Target, killer cell lectin-like receptor subfamily G member 1 from Archelosauria: MGYDGRCYYFSNGTRNWNESLEFCSSLDASLVIIKTKSDLEIINRYKEHFYYWIGLAKGAEGWRWVDGSPFTNDIITLENEAPNLNCGYLNTEKIVTIACESLRRWICIRDVNPTFGPSRAAS

Starting antibody Fv: VH: QVQLQQSGPELVRPGVSVKISCKGSGYNFIYYPIHWVKQSHAESLEWIGVILPINLETNYNQKFKDKATMTVDISSSTAYLELARLTSEDSAIYYCARRTVTHPSMAYWGQGTLVTVSS VL: DIVMTQTPKFLLVSAGDKVTITCKASQSVSNSLTWYQQKPGQSPKLLIYYASNRHAGVPDRFTGSGYGTDFTFTISTVQAEDLAVYFCQQNYGDTRTFGGGTKVEIK

Backbone model:
């Protein structure tokens, strides 16, 4: 699925967070990063009622997106923080923390060079 | 742990083809795209393209579309770069590289394969 | 095609000097800008990803900044082992383009 030079993959199956990251890598993509309200609106339009892994995890420096940027509460908030709940998934309104070994659907994103409508099949 | 081991140097005549190999080890080969990069001299790196082992999709730099062919053999965890109709301008070091799991920058590089085209 | 213009081409500096290298993209690449180091006889080595993040094991003296079209790479206090060619690379979307490289020599 592609919008505005971005290609999204919404999984039908489930994997743990690290396996999901590897799957996205296999498509030259990454787990999705939510940087703007527009990003969130696009994701919410297509995720239906399922909950998906996103590219957010807790490391030694706190919560960070997979591109290394720190998490901030500007657009969306974290819920249910606790020790050993080091990965984030997107529910209807918030990011919920959970054990990274949990099985969830996931969303990959890849930027693609200028196209309209559906994403390019090959890169 | 992660290693990309390339085939040895090639000395070839103009007009023939050469096929370079890049064997990946220490990781699951299918999860990581393989990039190819040409280095004509110390201050010149050119991206040739990328191949995705999971689905065999390729994307080539237009400059190399009629020169290079990328393939993989998943069973041997090996990527290949074939260069056709070689000229002296194809003399270079050729690298394979792969990304990290989290971002597309090339963190792992092969040792390079020197291709020399001489009459 | 996205063209990356890297300047300067050469720097001759003394140990302890500050090195500044710039890359300019012909169109926005967002933060999708990478810096590599290549020492003589070696393969390229990843230093900076997504414009400003140091790859694991990269010393603090190496920094990157920028967004869109204008990017800067800095070595705050250059050391003898920093003798290398430095390359930027855009990785926006499905293409990749290297800058022309900057050779850094130490007096």
């Amino acid at each position: 699925m592609g919008y505005d030079g971005r290609c999204y993959y919404f999984s039908n199956g489930t994997r743990n967070w690290n396996e999901s990251l590897e799957f996205c890598s296999s498509l030259d993509a990454s787990l999705v990063i939510i940087k703007t309200k527009s990003d969130l609106e696009i994701i919410n339009r297509y995720k239906e009622h399922f909950y998906y892994w996103i590219g957010l995890a807790k490391g030694a420096e706190g919560w960070r997106w997979v591109d290394g940027s720190p998490f901030t509460n500007d657009i969306i908030t974290l819920e249910n923080e606790a020790p050993n709940l080091n990965c984030g998934y997107l529910n209807t309104e918030k990011i919920v923390t959970i054990a990274c070994e949990s099985l969830r659907r996931w969303i990959c994103i890849r930027d693609v060079n200028p196209t309209f409508g559906p994403s390019r099949a090959a890169s | 742990q992660v290693q990309l081991q390339q085939s040895g140097p090639e000395l070839v005549r103009p007009g023939v083809s050469v096929k370079i190999s890049c064997k990946g080890s220490g990781y699951n080969f299918i999860y990581y795209p393989i990039h190819w990069v040409k280095q004509s001299h110390a201050e010149s790196l050119e991206w040739i393209g990328v191949i995705l082992p999971i689905n065999l999709e390729t994307n080539y730099n237009q400059k190399f579309k009629d020169k290079a062919t990328m393939t993989v053999d998943i069973s041997s965890s090996t990527a290949y770069l074939e260069l056709a109709r070689l000229t002296s301008e194809d003399s270079a070091i050729y690298y394979c590289a792969r990304r990290t799991v989290t971002h597309p920058s090339m963190a792992y590089w092969g040792q390079g394969t020197l291709v020399t085209v001489s009459s | 095609d996205i063209v990356m213009t890297q300047t300067p081409k050469f720097l001759l500096v003394s140990a302890g000097d500050k090195v500044t290298i710039t890359c300019k993209a012909s169109q926005s690449v967002s933060n999708s800008l990478t810096w590599y180091q290549q020492k003589p006889g070696q393969s390229p080595k990843l230093l900076i990803y997504y414009a400003s993040n140091r790859h694991a094991g990269v010393p603090d003296r190496f920094t990157g900044s920028g967004y869109g079209t204008d990017f800067t790479f800095t070595i705050s206090t250059v050391q003898a082992e920093d003798l290398a060619v430095y390359f930027c690379q855009q990785n926006y979307g499905d293409t990749r383009t290297f800058g022309g490289g900057t050779k850094v020599e130490i007096k």

The site centred on target L21 to A29, the end of a helix and the following loop. The heavy chain covered this stretch, while the light chain reached target D28, D67 and N113. Numbering is sequential along each chain, and antibody residues are labelled heavy or light. All structures and outcomes here were computed, and remain plausible but untested predictions.

## Mutant 1

Heavy R99K/light D94Q ranked far worse than the starting design, the first incumbent. Heavy R99 had packed on target S25, formed a salt bridge with D28 and hydrogen-bonded to the A29 backbone; light D94 had made a backbone hydrogen bond to target N113. The mutant had no reliable pose. Lysine keeps arginine's charge but lacks its branched array of donors, a possible cause, though neither edit was isolated.

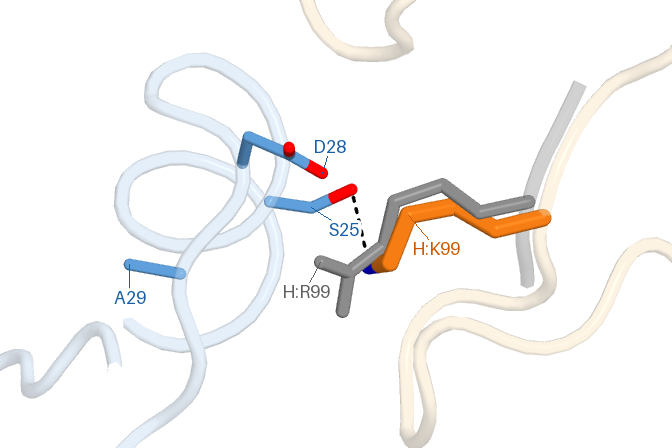
Heavy R99K beside target S25, D28 and A29, with the old side chain gray, the new one orange and the target's residues blue. Each close-up shows one of several predicted models, with close polar atoms joined by dashes; the discussion ignores those that don't recur across predictions.

## Mutant 2

Heavy T58I/light N53M left predicted affinity about the same, and the incumbent stayed. Heavy position 58 had no persistent contact either way. Light M53 gave up a hydrogen bond to the target D67 backbone and only grazed D67 and G68, suggesting that the bond was dispensable.

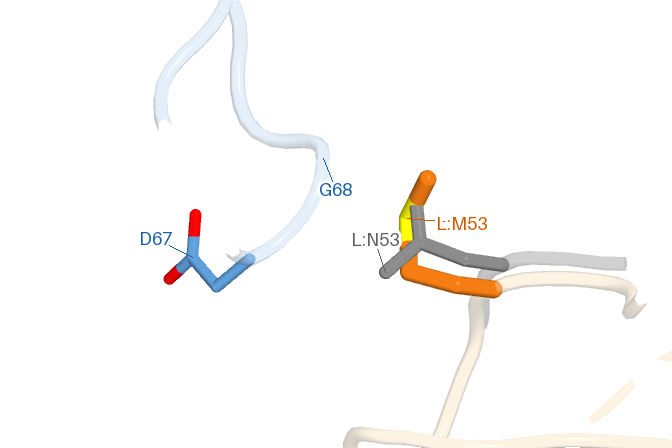
Light N53M beside target D67 and G68.

## Mutant 3

Heavy P33I/E57G brought a large predicted loss, with no dependable pose. Heavy P33 had rested against target D28, whereas heavy E57 had no lasting contact. Removing proline and adding glycine can both loosen a backbone, so either loop may have lost its shape.

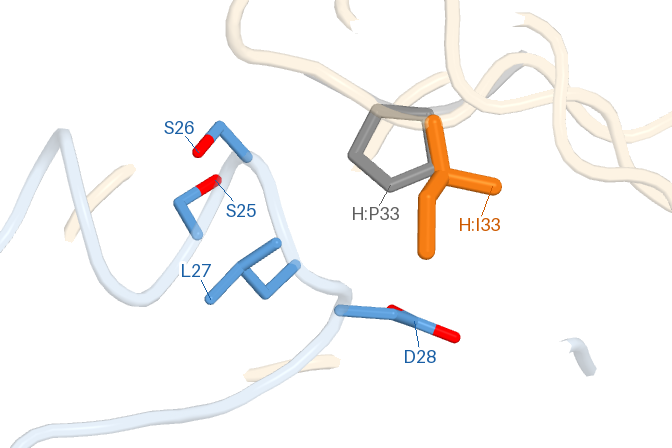
Heavy P33I, laid onto the earlier pose, beside target S25, S26, L27 and D28.

## Mutant 4

Heavy V50K ranked better and became the incumbent. The valine had made no stable contact, but the longer, positive lysine packed on target D28 and formed a salt bridge with it, which probably outweighed the nearby like charge of target R110. Hydrogen bonds also appeared from heavy Y32 to target E22 and heavy R99 to target S25, and light D94 paired with target R110.

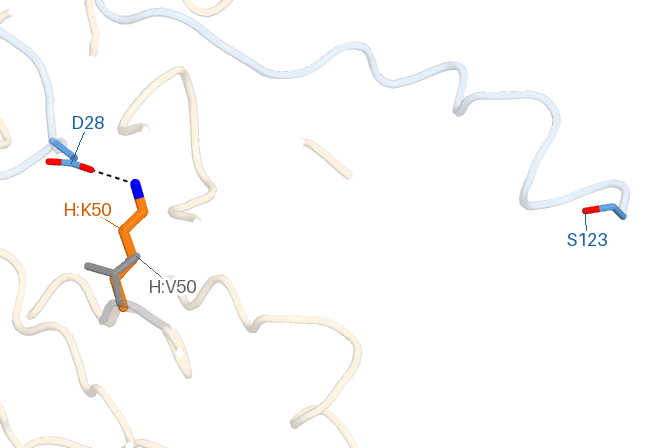
Heavy V50K with target D28 and S123.

## Mutant 5

Heavy Y31W lowered predicted affinity. Tryptophan kept the backbone hydrogen bonds to target S25 and S26 and extended the packing from E22 to F23 and S26, but lost the hydrogen bond to R15. The tyrosine hydroxyl was apparently worth more than a larger ring.

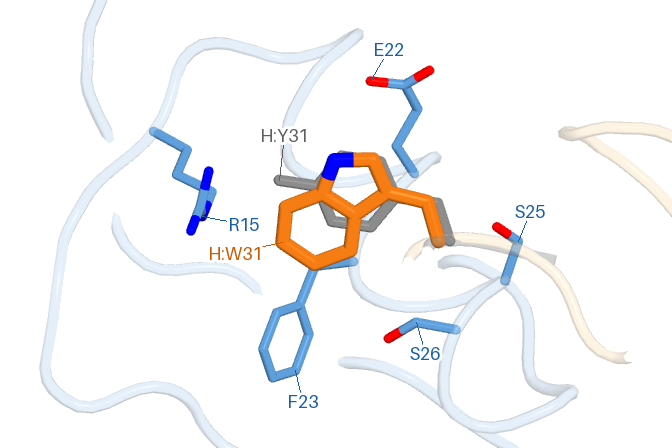
Heavy Y31W among target R15, E22, F23, S25 and S26.

## Mutant 6

Heavy P33I/L52F ranked far worse. The antibody adopted a different pose, in which heavy I33 lost proline's contact with target D28 and heavy F52 lay on target E22 and S25 instead of L27. Both mutants containing heavy P33I had now fared badly, casting suspicion on it without isolating it.

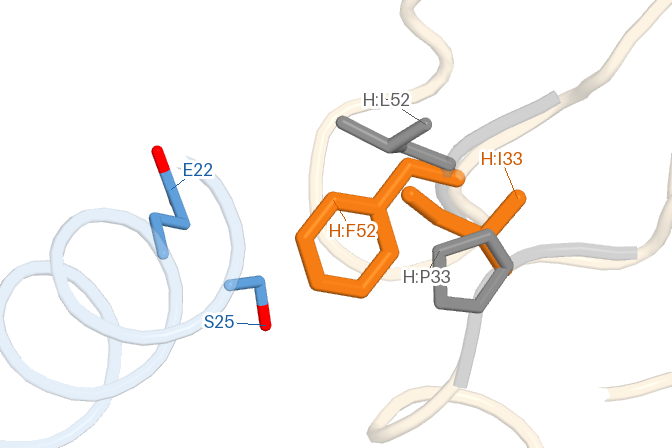
Heavy L52F and P33I with target E22 and S25, the old binder laid onto the new pose.

## Mutant 7

Light T95V produced a large predicted loss. Threonine had only brushed target N113 in the incumbent, and valine, similar in shape but lacking the hydroxyl, made no lasting contact. Elsewhere, heavy R99 lost its hydrogen bond to target S25, heavy T102 left target L21, and light Y92 left target D111. The faint local contact did not explain so broad an effect.

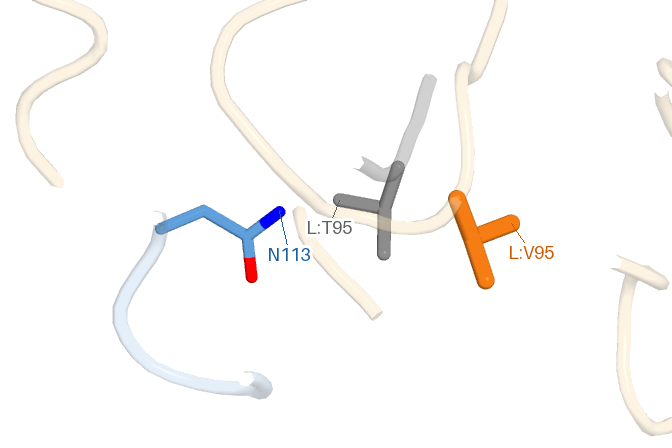
Light T95V near target N113.

## Mutant 8

Predicted affinity was lower for heavy I54T/light N53D. Heavy T54 still packed on target S26, but light D53 replaced the hydrogen bond to target D67 with a negative charge beside that acid. Heavy Y32 and R99 lost their bonds to target E22 and S25, despite new contacts elsewhere. Because methionine had been tolerated at light 53, repulsion was likelier to blame than the missing D67 bond, though heavy T54 may have contributed.

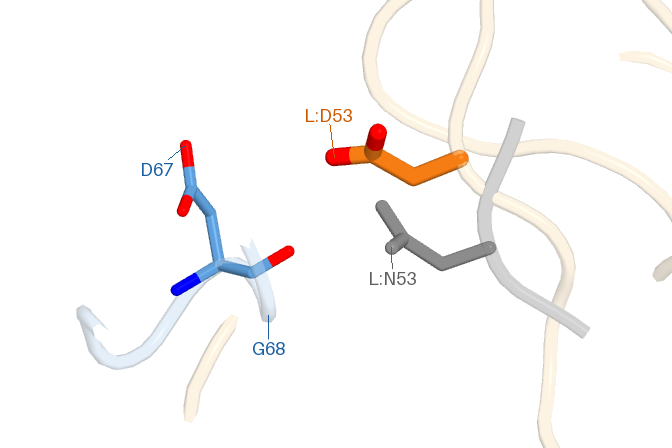
Light N53D beside target D67 and G68.

## Mutant 9

Light Y49R/D94E ranked far worse, and its pose was uncertain. Light Y49, a framework residue, had scarcely reached target D67, while light D94 had held target R110 by a salt bridge and N113 by a backbone hydrogen bond. The longer glutamate may have misplaced the charge, or arginine may have disturbed the framework.

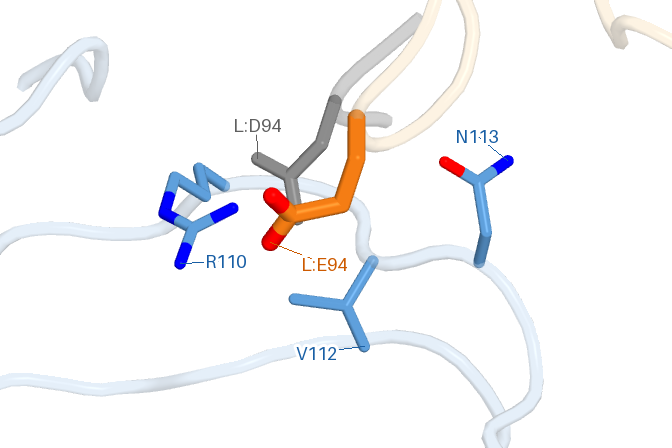
Light D94E, laid onto the earlier pose, near target R110, V112 and N113.

## Mutant 10

Light T95N gave a predicted loss. Asparagine lacked even threonine's slight contact with target N113. Heavy T102 gained a backbone bond to target S30, but the hydrogen bonds from light D94 to target N113, heavy Y32 to target E22 and heavy R99 to target S25 disappeared. Neither valine's shape nor asparagine's polarity sufficed, so threonine may have supported the loop through both.

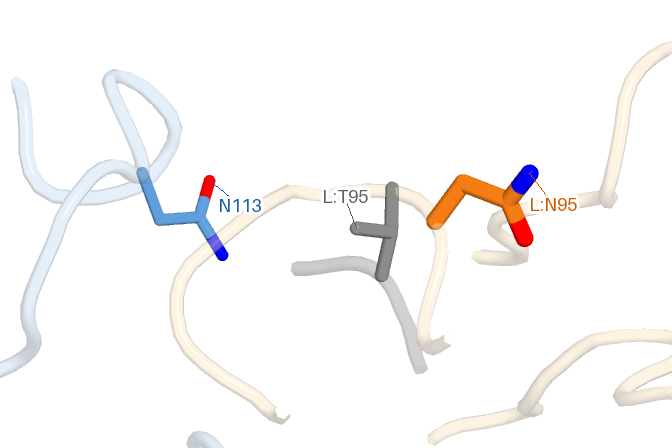
Light T95N near target N113.

## Mutant 11

Heavy N59Y/P104R raised predicted affinity and became the incumbent. Heavy N59 had had no regular partner, but tyrosine lay against target F116, G117 and P118, a surface suited to a flat ring. Heavy R104 packed on target D28, which proline had only skimmed. Heavy T58 and light T95 gained packing on target A121 and F116, respectively, while heavy Y32 and light D94 lost their bonds to target E22 and N113. Either edit could have driven the gain.

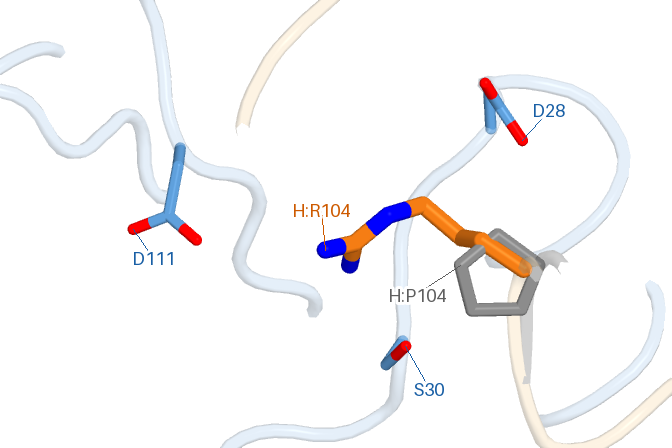
Heavy P104R with target D28, S30 and D111.

## Mutant 12

Heavy V101A/T102I ranked better and was carried forward. Alanine relinquished most of valine's packing on target L21 and E22, while isoleucine extended threonine's contact with target L21 to V66, a good match of hydrophobic side chains. Heavy Y32 regained its bond to target E22 and packed against it, although heavy R104 no longer packed on target D28. Trimming one residue may have made room for its neighbours, but the edits were not separated.

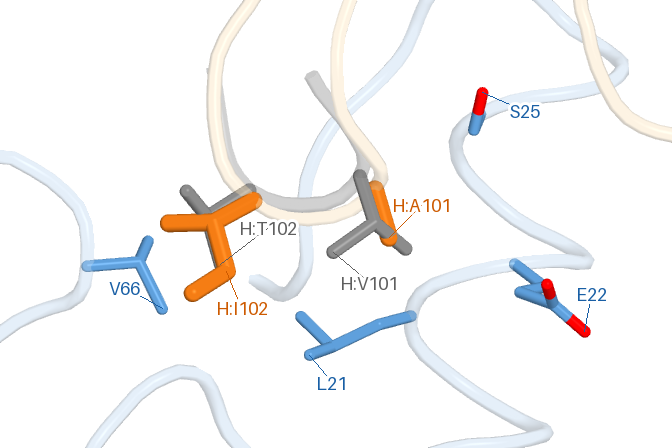
Heavy T102I and V101A beside target L21, E22, S25 and V66.

## Mutant 13

Predicted affinity was far lower for heavy Y31P/L52N, which yielded no trustworthy pose. Heavy Y31 had bonded to target R15, S25 and S26 and packed on the helix, and heavy L52 had packed on target L27. Proline lacks both the aromatic ring and a backbone NH, while asparagine is a poor partner for leucine. Either could explain the result.

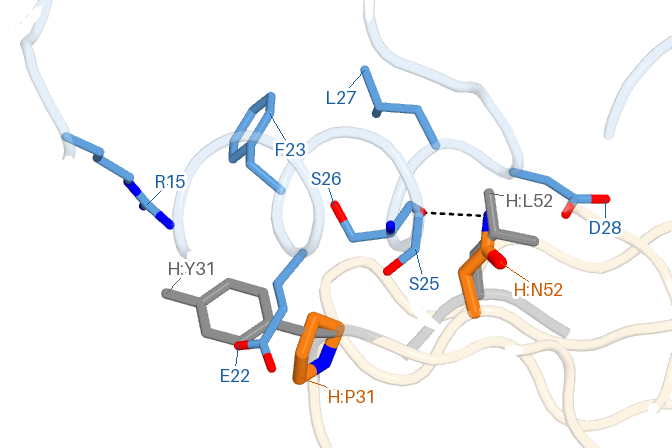
Heavy Y31P and L52N with target R15, E22, F23 and S25 to D28.

## Mutant 14

Light G93L/D94I ranked worse. Light position 93 remained marginal to the interface. Light I94 packed on target N113 and removed a like charge near D28, but forfeited the R110 salt bridge and N113 backbone bond. Heavy Y59 gained a hydrogen bond to target R110, yet it and light T95 lost their packing on target F116. The acid probably helped on balance, although replacing glycine could also have strained the loop.

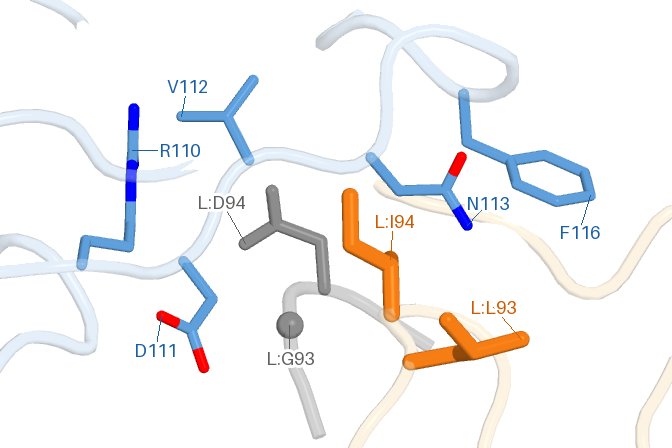
Light D94I and G93L beside target R110, D111, V112, N113 and F116.

## Mutant 15

Heavy I54L made little difference to predicted affinity, so the incumbent stood. Leucine packed on target S26 as isoleucine had. Heavy R104 regained target D28, and heavy Y31 lost packing on target S26. Either aliphatic shape seemed adequate.

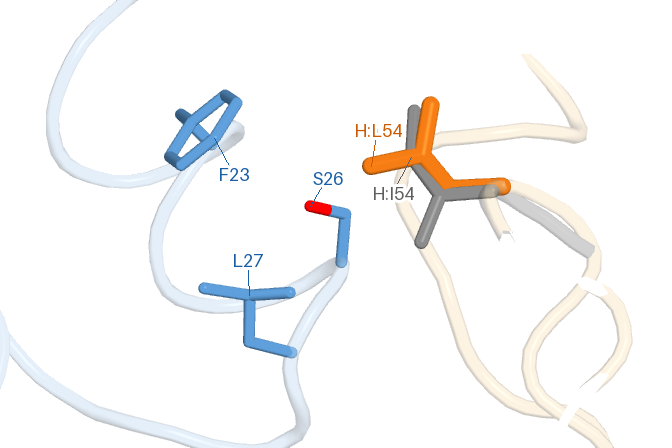
Heavy I54L beside target F23, S26 and L27.

## Mutant 16

Heavy Y59F/R99Y incurred a large predicted loss. Heavy F59 kept target P118 but lost F116 and G117, and the neighbouring heavy L56 and E57 lost their holds on target A121 and P118. Heavy Y99 only grazed target S25, D28 and A29, with no salt bridge or hydrogen bonds. Losing arginine was a likely cause, consistent with mutant 1, though the missing hydroxyl at heavy 59 may also have mattered.

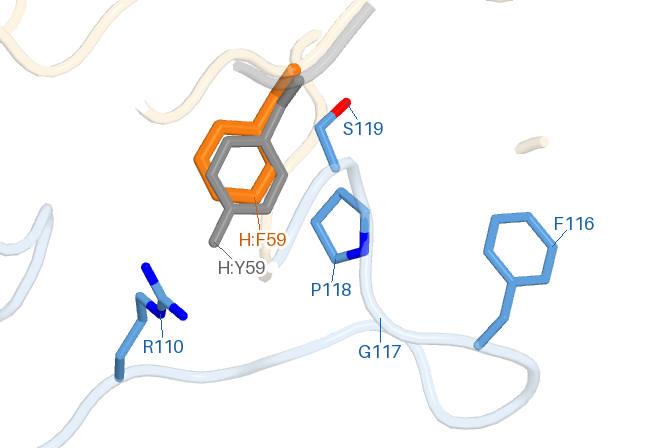
Heavy Y59F beside target R110, F116, G117, P118 and S119.

## The final design

The best design was mutant 12, carrying heavy V50K/N59Y/V101A/T102I/P104R. It ranked far better than the start, with a confidently predicted interface.

Final sequence: VH: QVQLQQSGPELVRPGVSVKISCKGSGYNFIYYPIHWVKQSHAESLEWIGKILPINLETYYNQKFKDKATMTVDISSSTAYLELARLTSEDSAIYYCARRTAIHRSMAYWGQGTLVTVSS VL: DIVMTQTPKFLLVSAGDKVTITCKASQSVSNSLTWYQQKPGQSPKLLIYYASNRHAGVPDRFTGSGYGTDFTFTISTVQAEDLAVYFCQQNYGDTRTFGGGTKVEIK

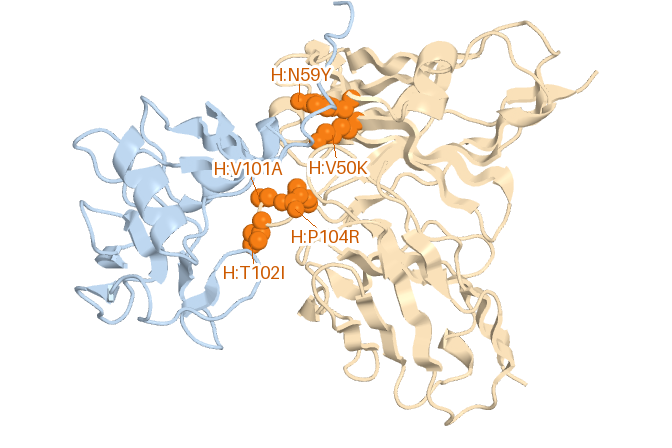
The final complex, with the target pale blue, the binder pale orange and side chains differing from the start as orange spheres.

The predictions favored positive charge around target D28, supplied by heavy K50, heavy R99 and light R96, with light D94 pairing with target R110. Along the target's helix they favored tyrosines at heavy 31 and 32, able both to pack and to hydrogen-bond. They also favored a small heavy 101 beside an isoleucine at heavy 102 facing target L21 and V66, and a tyrosine at heavy 59 against target F116 to P118, though each arose in a paired edit. Heavy 54 accepted isoleucine or leucine.

The clearest changes to avoid were tryptophan at heavy 31 and valine or asparagine in place of light T95. Less directly, the predictions argued against an acid near target D67 and against replacing heavy P33, heavy L52, heavy R99 or light D94.